# Mutational analysis of a minibinder directed at ThiS

The binder covered a largely β-stranded surface, bearing both aliphatic and charged side chains, on the thiamine biosynthesis protein ThiS from an unclassified Methyloversatilis. All structures and binding effects were computed, not measured.

Target sequence: MTDPRPSLVTVNGQIERLDAVMSVGSLLDGKALRTRRIAVERNGEIVPRSAFDCTWLNHGDRVEIVVAVGGG

Starting binder, 80 residues: PEEIVKVESDEIKILKDGDNVLVRFELEGKTVRALGYFDKDGNFIFQGAYVEGENPDIEILNVEVITPKTVIVRWRRLNQ

Modelled complex:
Amino acid sequence: MTDPRPSLVTVNGQIERLDAVMSVGSLLDGKALRTRRIAVERNGEIVPRSAFDCTWLNHGDRVEIVVAVGGG
Amino acid sequence: PEEIVKVESDEIKILKDGDNVLVRFELEGKTVRALGYFDKDGNFIFQGAYVEGENPDIEILNVEVITPKTVIVRWRRLNQ
């Protein structure tokens, strides 16, 4: 099923291209969000912070990131 | 103007990752994800929300968790 061409994910409703095999943690690093108070869902399931670096993004994944207001 | 509404539903989900709490519910036909934590008295302390959709026309200002199936939401409609 997976097309060997670029992988695409949806992050908060916007399509993003993955340049390489990426974890949720790597995605968050690119957005400078890893250390902030956030919640992450992947395909409708929470991704706990302890799993950020072992949860791999696949083509077609839907990622929802919620960031705390004012705190950071 | 701000509105306050009680949302009662079996579809409300309360998901925890350590002290972080994500409350997922439906409001005005949209999926809302509220981030916060429970303080030592059991009160949900709202820290922010993401409303699913390309251009959501609502803004979430506060969420209280009354029971696992009841939230009180303070929100407003955005003019587009």

Each mutation was made in the best binder available at that point, termed the working design, and judged against it. Only mutations described as retained were carried forward.

(1) If p.Asp17Tyr were made, binding would probably be severely compromised. Asp17, on binder strand 2, had rested against target Pro48 and hydrogen-bonded to the Arg49 backbone. The mutant could not be placed reliably, suggesting that a bulky ring was a poor substitute for this compact hydrogen-bond acceptor.

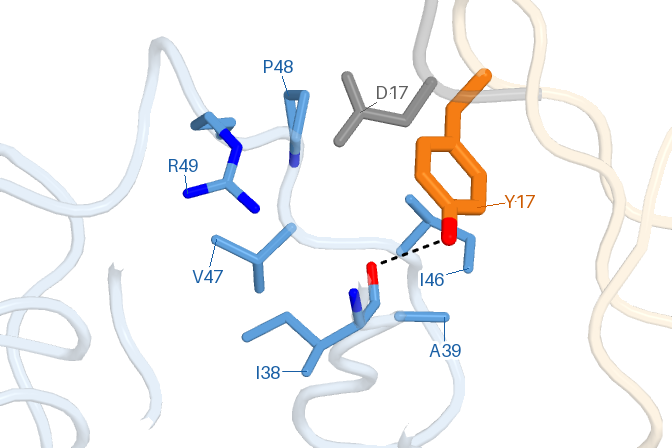
The p.Asp17Tyr site is shown with the old side chain gray, the new one orange, and target residues, including Pro48 and Arg49, blue. Throughout, dashed lines are the polar contacts of just the one model drawn; the text goes by what most predictions agree on, which may be fewer bonds.

(2) For p.Leu22Ile, the predicted binding verdict was unfavorable. Leu22, on binder strand 3, had contacted target Ala39, Glu41 and Val66. Isoleucine reached only the first two, and binder Leu15 lost contact with target Ile46. Branching nearer the backbone probably spoiled the fit.

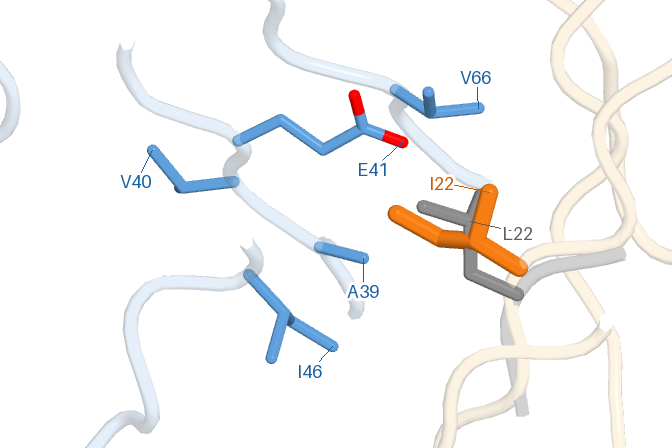
Mutation p.Leu22Ile is shown with target Ala39, Glu41, Ile46 and Val66.

(3) Carrying p.Leu35Tyr, the binder was predicted to bind far less well than the working design. Leu35, on binder strand 4, had nestled against target Ile38, Val66, Val67 and Ala68. No dependable complex emerged with tyrosine, which may have been too large for this aliphatic patch.

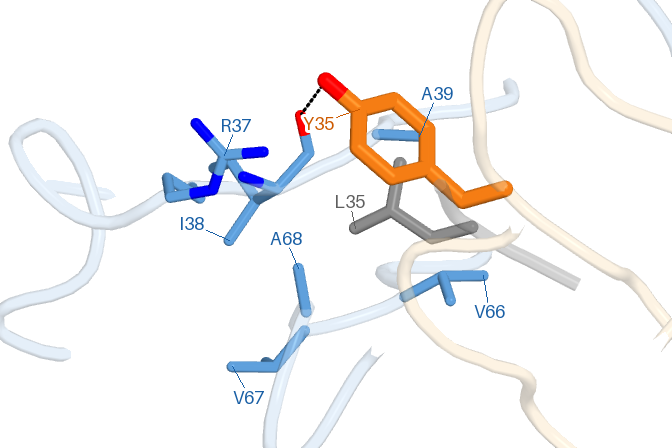
Mutation p.Leu35Tyr is shown with target Ile38, Val66, Val67 and Ala68.

(4) With p.Arg33Leu, binding would probably be compromised. Arg33, on binder strand 4, had lain across target Glu41, Glu64 and Val66, forming a salt bridge with Glu41. Leucine preserved the packing, pointing to the lost charge as the likely cost. Binder Arg24 also lost its hydrogen bond to target Gly44, although binder Leu22 gained contact with target Ile46.

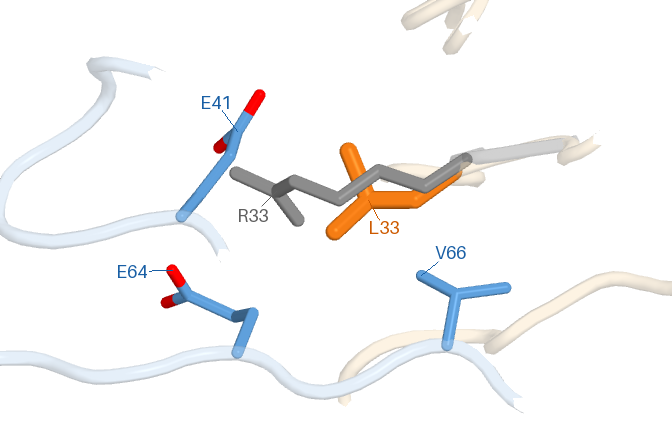
Mutation p.Arg33Leu is shown with target Glu41, Glu64 and Val66.

(5) The computed verdict on p.Arg33Ile was strongly unfavorable. Isoleucine likewise could not form the salt bridge to target Glu41, and this time no credible binding mode was found. Its β-branched shape may also have prevented the packing that leucine had kept.

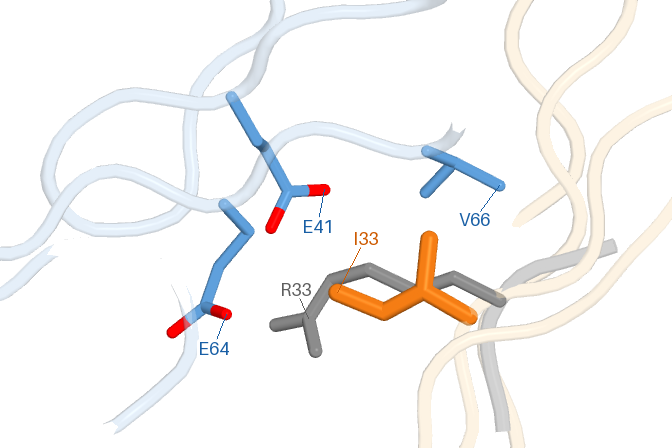
Mutation p.Arg33Ile is shown with target Glu41, Glu64 and Val66.

(6) The p.Asp17Ile mutant was impaired in predicted binding. Isoleucine leaned on target Ile46 instead of Pro48 and could not hydrogen-bond to the Arg49 backbone. Binder Asn20 lost its bond to the target Ile38 backbone, and new contacts from binder Asn20 and Gln47 to target Arg37 apparently did not compensate.

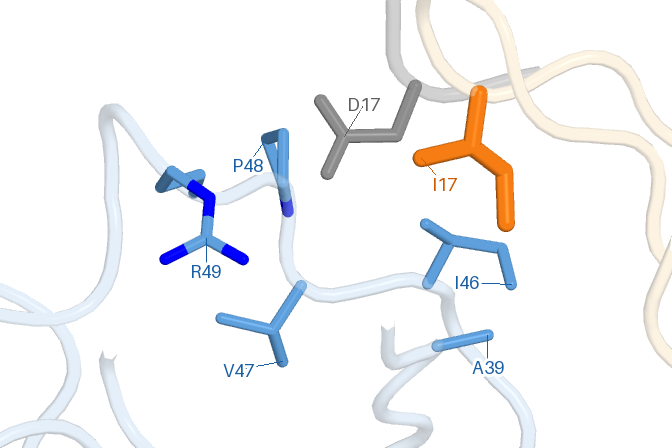
Mutation p.Asp17Ile is shown with target Ile46, Pro48 and Arg49.

(7) If p.Arg33Tyr were introduced, binding would probably be greatly weakened. The model gave no trustworthy arrangement of the two chains. A rigid, neutral ring presumably reproduced neither arginine's pairing with target Glu41 nor its flexible reach over Glu64 and Val66.

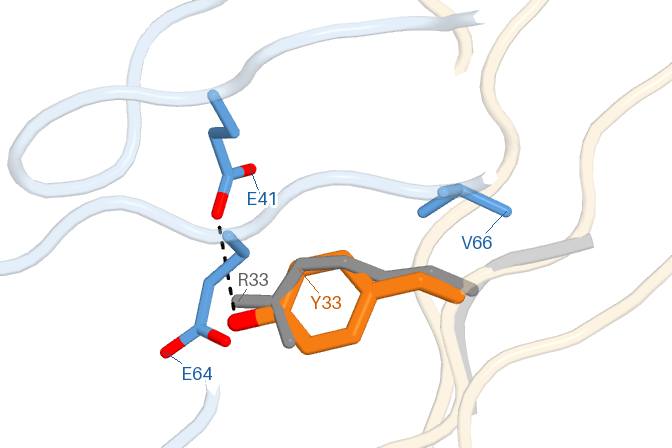
Mutation p.Arg33Tyr is shown with target Glu41, Glu64 and Val66.

(8) For p.Gln47Leu, the predicted verdict was favorable, and the mutation was retained. On binder strand 5, both residues lay against target Arg37 and Ala68 and made a main-chain hydrogen bond with Val69. The unchanged contacts left the gain unexplained, though leucine may better suit the alanine methyl group and the aliphatic stem of arginine.

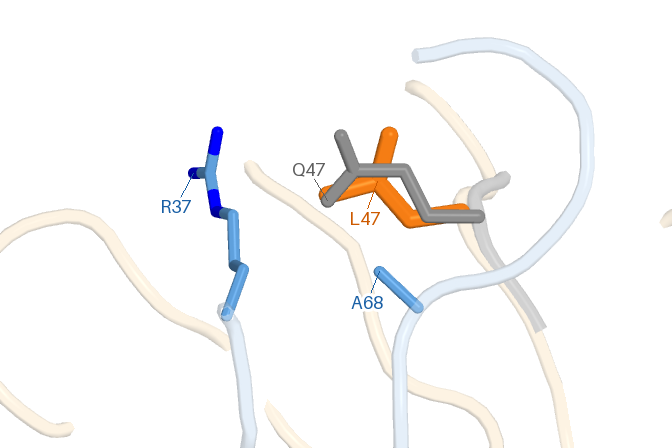
Mutation p.Gln47Leu is shown with target Arg37 and Ala68.

(9) Carrying p.Leu15Met, the binder improved on the working design in predicted binding, and this mutation was also retained. Either side chain, projecting from binder strand 2, contacted target Ile46. No new partner accounted for the improvement, but the more flexible methionine may have fitted more closely.

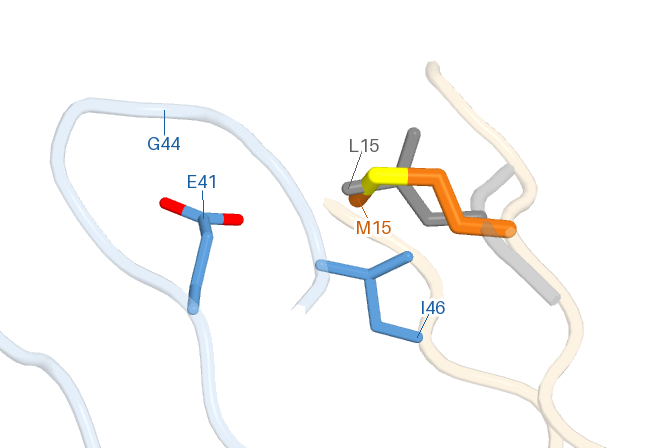
Mutation p.Leu15Met is shown with target Glu41, Gly44 and Ile46.

(10) With p.Lys16Thr, binding would probably be essentially untouched. Both lysine and threonine at this position on binder strand 2 only grazed target Ile46, so their differences in charge and length presumably mattered little.

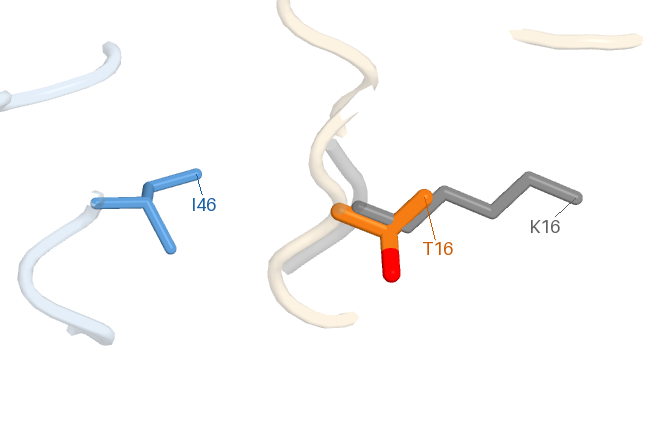
Mutation p.Lys16Thr is shown with target Ile46.

(11) The modelled verdict on p.Arg24Ser was strongly unfavorable. Arg24, on binder strand 3, had lain against target Glu41, formed a salt bridge with it and hydrogen-bonded to the Gly44 backbone. Serine left the binder's placement uncertain, probably because it lacked both charge and reach.

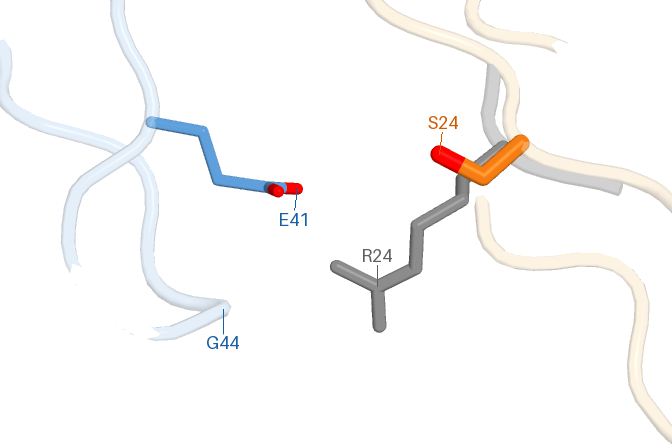
Mutation p.Arg24Ser is shown with target Glu41 and Gly44.

(12) The p.Glu54Tyr mutant was about equal to the working design in predicted binding. Glu54, in a binder loop, had merely brushed target Gly13 and Gln14, and tyrosine made no persistent contact, consistent with a peripheral position.

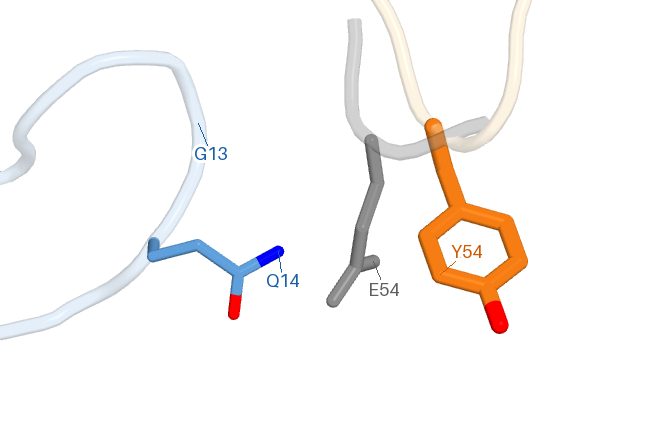
Mutation p.Glu54Tyr is shown with target Gly13 and Gln14.

(13) If p.Asn20Asp were made, binding would probably be improved, and the mutation was retained. Asn20, on binder strand 3, had hydrogen-bonded to target Arg37 and the Ile38 backbone. The similarly sized aspartate instead formed a salt bridge with target Arg37. This pairing apparently outweighed the loss of the backbone bond and of contact between binder Leu35 and target Val67.

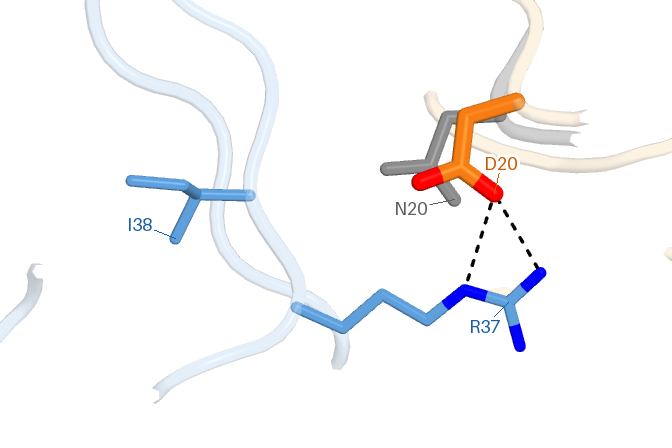
Mutation p.Asn20Asp is shown with target Arg37 and Ile38.

(14) For p.Asp20Ser, the computed verdict was unfavorable. The newly acquired salt bridge gave way to a glancing contact with target Arg37, suggesting that a short, neutral hydroxyl could not stand in for the carboxylate.

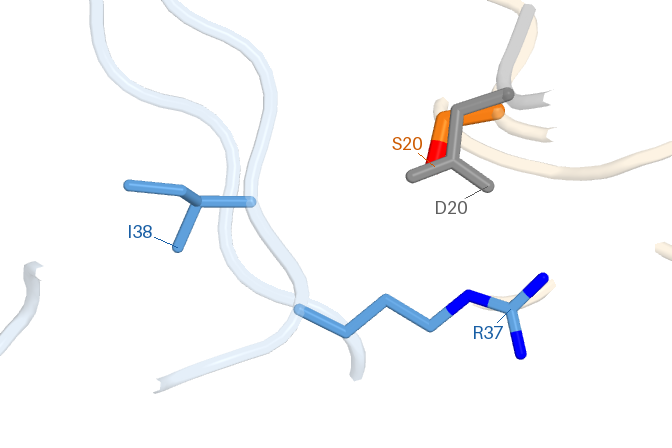
Mutation p.Asp20Ser is shown with target Arg37 and Ile38.

(15) Carrying p.Glu54His, the binder was essentially unchanged in predicted binding. The loop glutamate had only skimmed target Gln14, and histidine found no lasting partner. Binder Asp20 gained packing against target Arg37 without evident benefit.

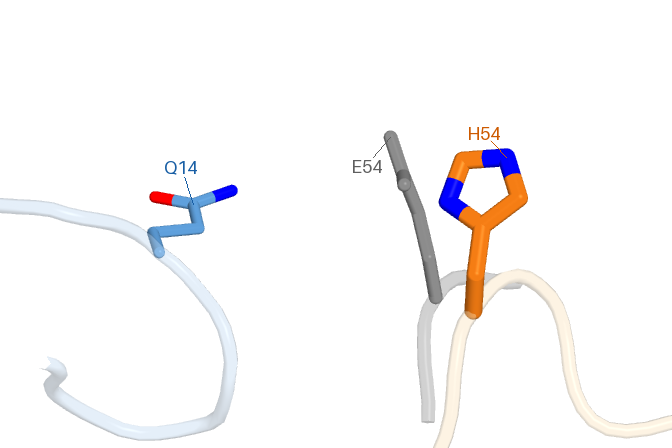
Mutation p.Glu54His is shown with target Gln14.

(16) With p.Arg24Leu, binding would probably be severely compromised. Leucine scarcely reached target Glu41, and both the salt bridge and the bond to target Gly44 disappeared. Binder Arg33 also stopped packing against that glutamate. A new hydrogen bond from binder Glu54 to target Gln14 seemed insufficient to offset these losses.

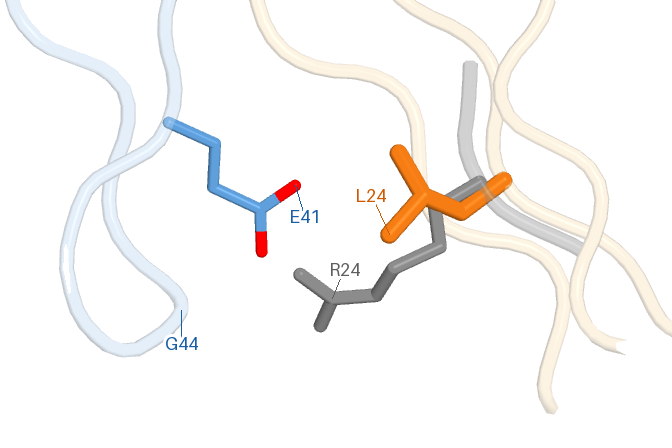
Mutation p.Arg24Leu is shown with target Glu41 and Gly44.

(17) The predicted verdict on p.Arg24Asp was unfavorable. Aspartate gave up arginine's interactions and set a negative charge beside target Glu41, yet cost less than serine or leucine had. Neighbors may have softened the loss: binder Lys13 took over the bond to the target Gly44 backbone, and binder Arg33 gained a salt bridge with target Glu64 while leaving Val66.

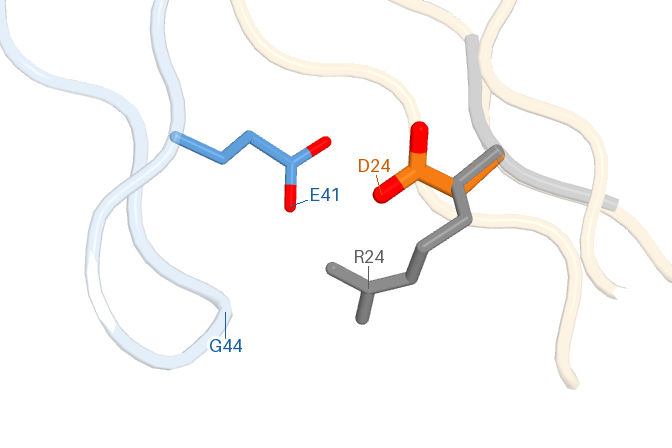
Mutation p.Arg24Asp is shown with target Glu41 and Gly44.

(18) The p.Leu35Glu mutant was greatly impaired in predicted binding. Leucine had covered target Ile38, Val66 and Ala68, whereas glutamate yielded no reliable complex. Burying a carboxylate against these nonpolar side chains would probably have been costly.

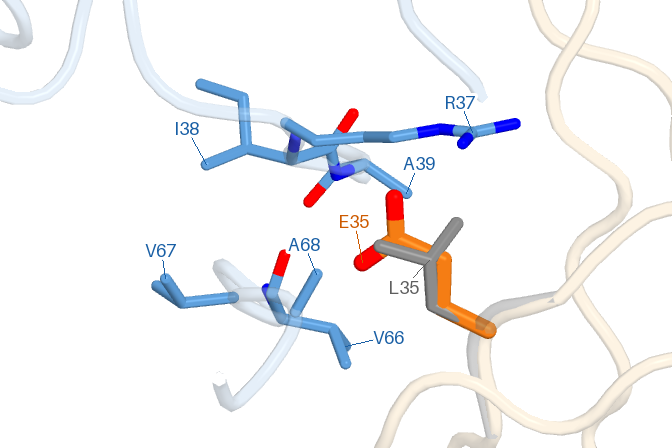
Mutation p.Leu35Glu is laid onto the working design's pose, with target Ile38, Val66 and Ala68.

(19) If p.Asp20Ile were introduced, binding would probably be weakened. Isoleucine rested against target Arg37 without a salt bridge, while binder Leu35 gained contact with target Ala39 and Val67. The extra packing appeared to be worth less than the charge pair.

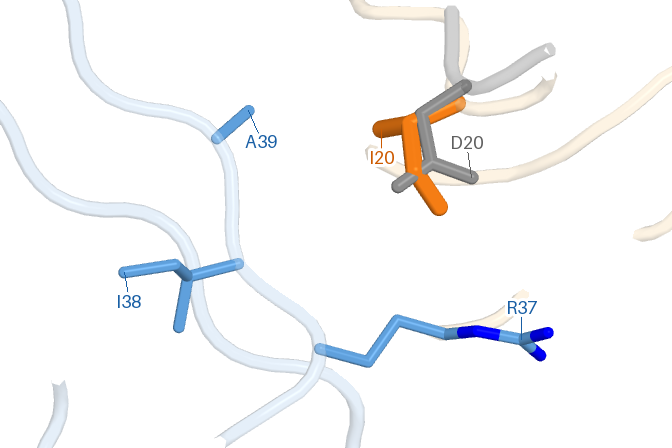
Mutation p.Asp20Ile is shown with target Arg37, Ile38 and Ala39.

The best design combined p.Gln47Leu, p.Leu15Met and p.Asn20Asp. Its predicted binding was far better than that of the starting binder, and its interface was modelled with confidence.

Final sequence: PEEIVKVESDEIKIMKDGDDVLVRFELEGKTVRALGYFDKDGNFIFLGAYVEGENPDIEILNVEVITPKTVIVRWRRLNQ

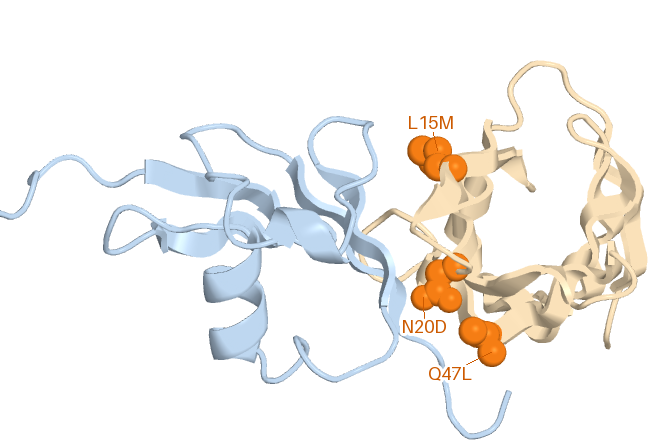
The final complex is shown with the target pale blue, the binder pale orange and the mutated side chains as orange spheres.

Overall, the predictions favored aliphatic packing flanked by complementary charges. Leucine was preferred at binder positions 22 and 35, together covering target Ile38, Ala39, Val66 and Ala68. Nonpolar side chains also suited binder position 15 (methionine, on target Ile46) and position 47 (leucine, on target Arg37 and Ala68). Target Glu41 was best served by the long, positive binder residues Arg24 and Arg33, target Arg37 by binder Asp20, and the target Arg49 backbone by binder Asp17. Binder Tyr50 contacted target Asn12 and Val66, binder Tyr37 touched target Arg37, and binder Glu52 lay near the like-charged target Glu64, but these positions went untested.

Within the binder, the predictions argued against tyrosine or glutamate at position 35, β-branching at 22, replacement of either arginine, and neutral substitutes for either aspartate. The mutations tried at peripheral positions 16 and 54 made little predicted difference.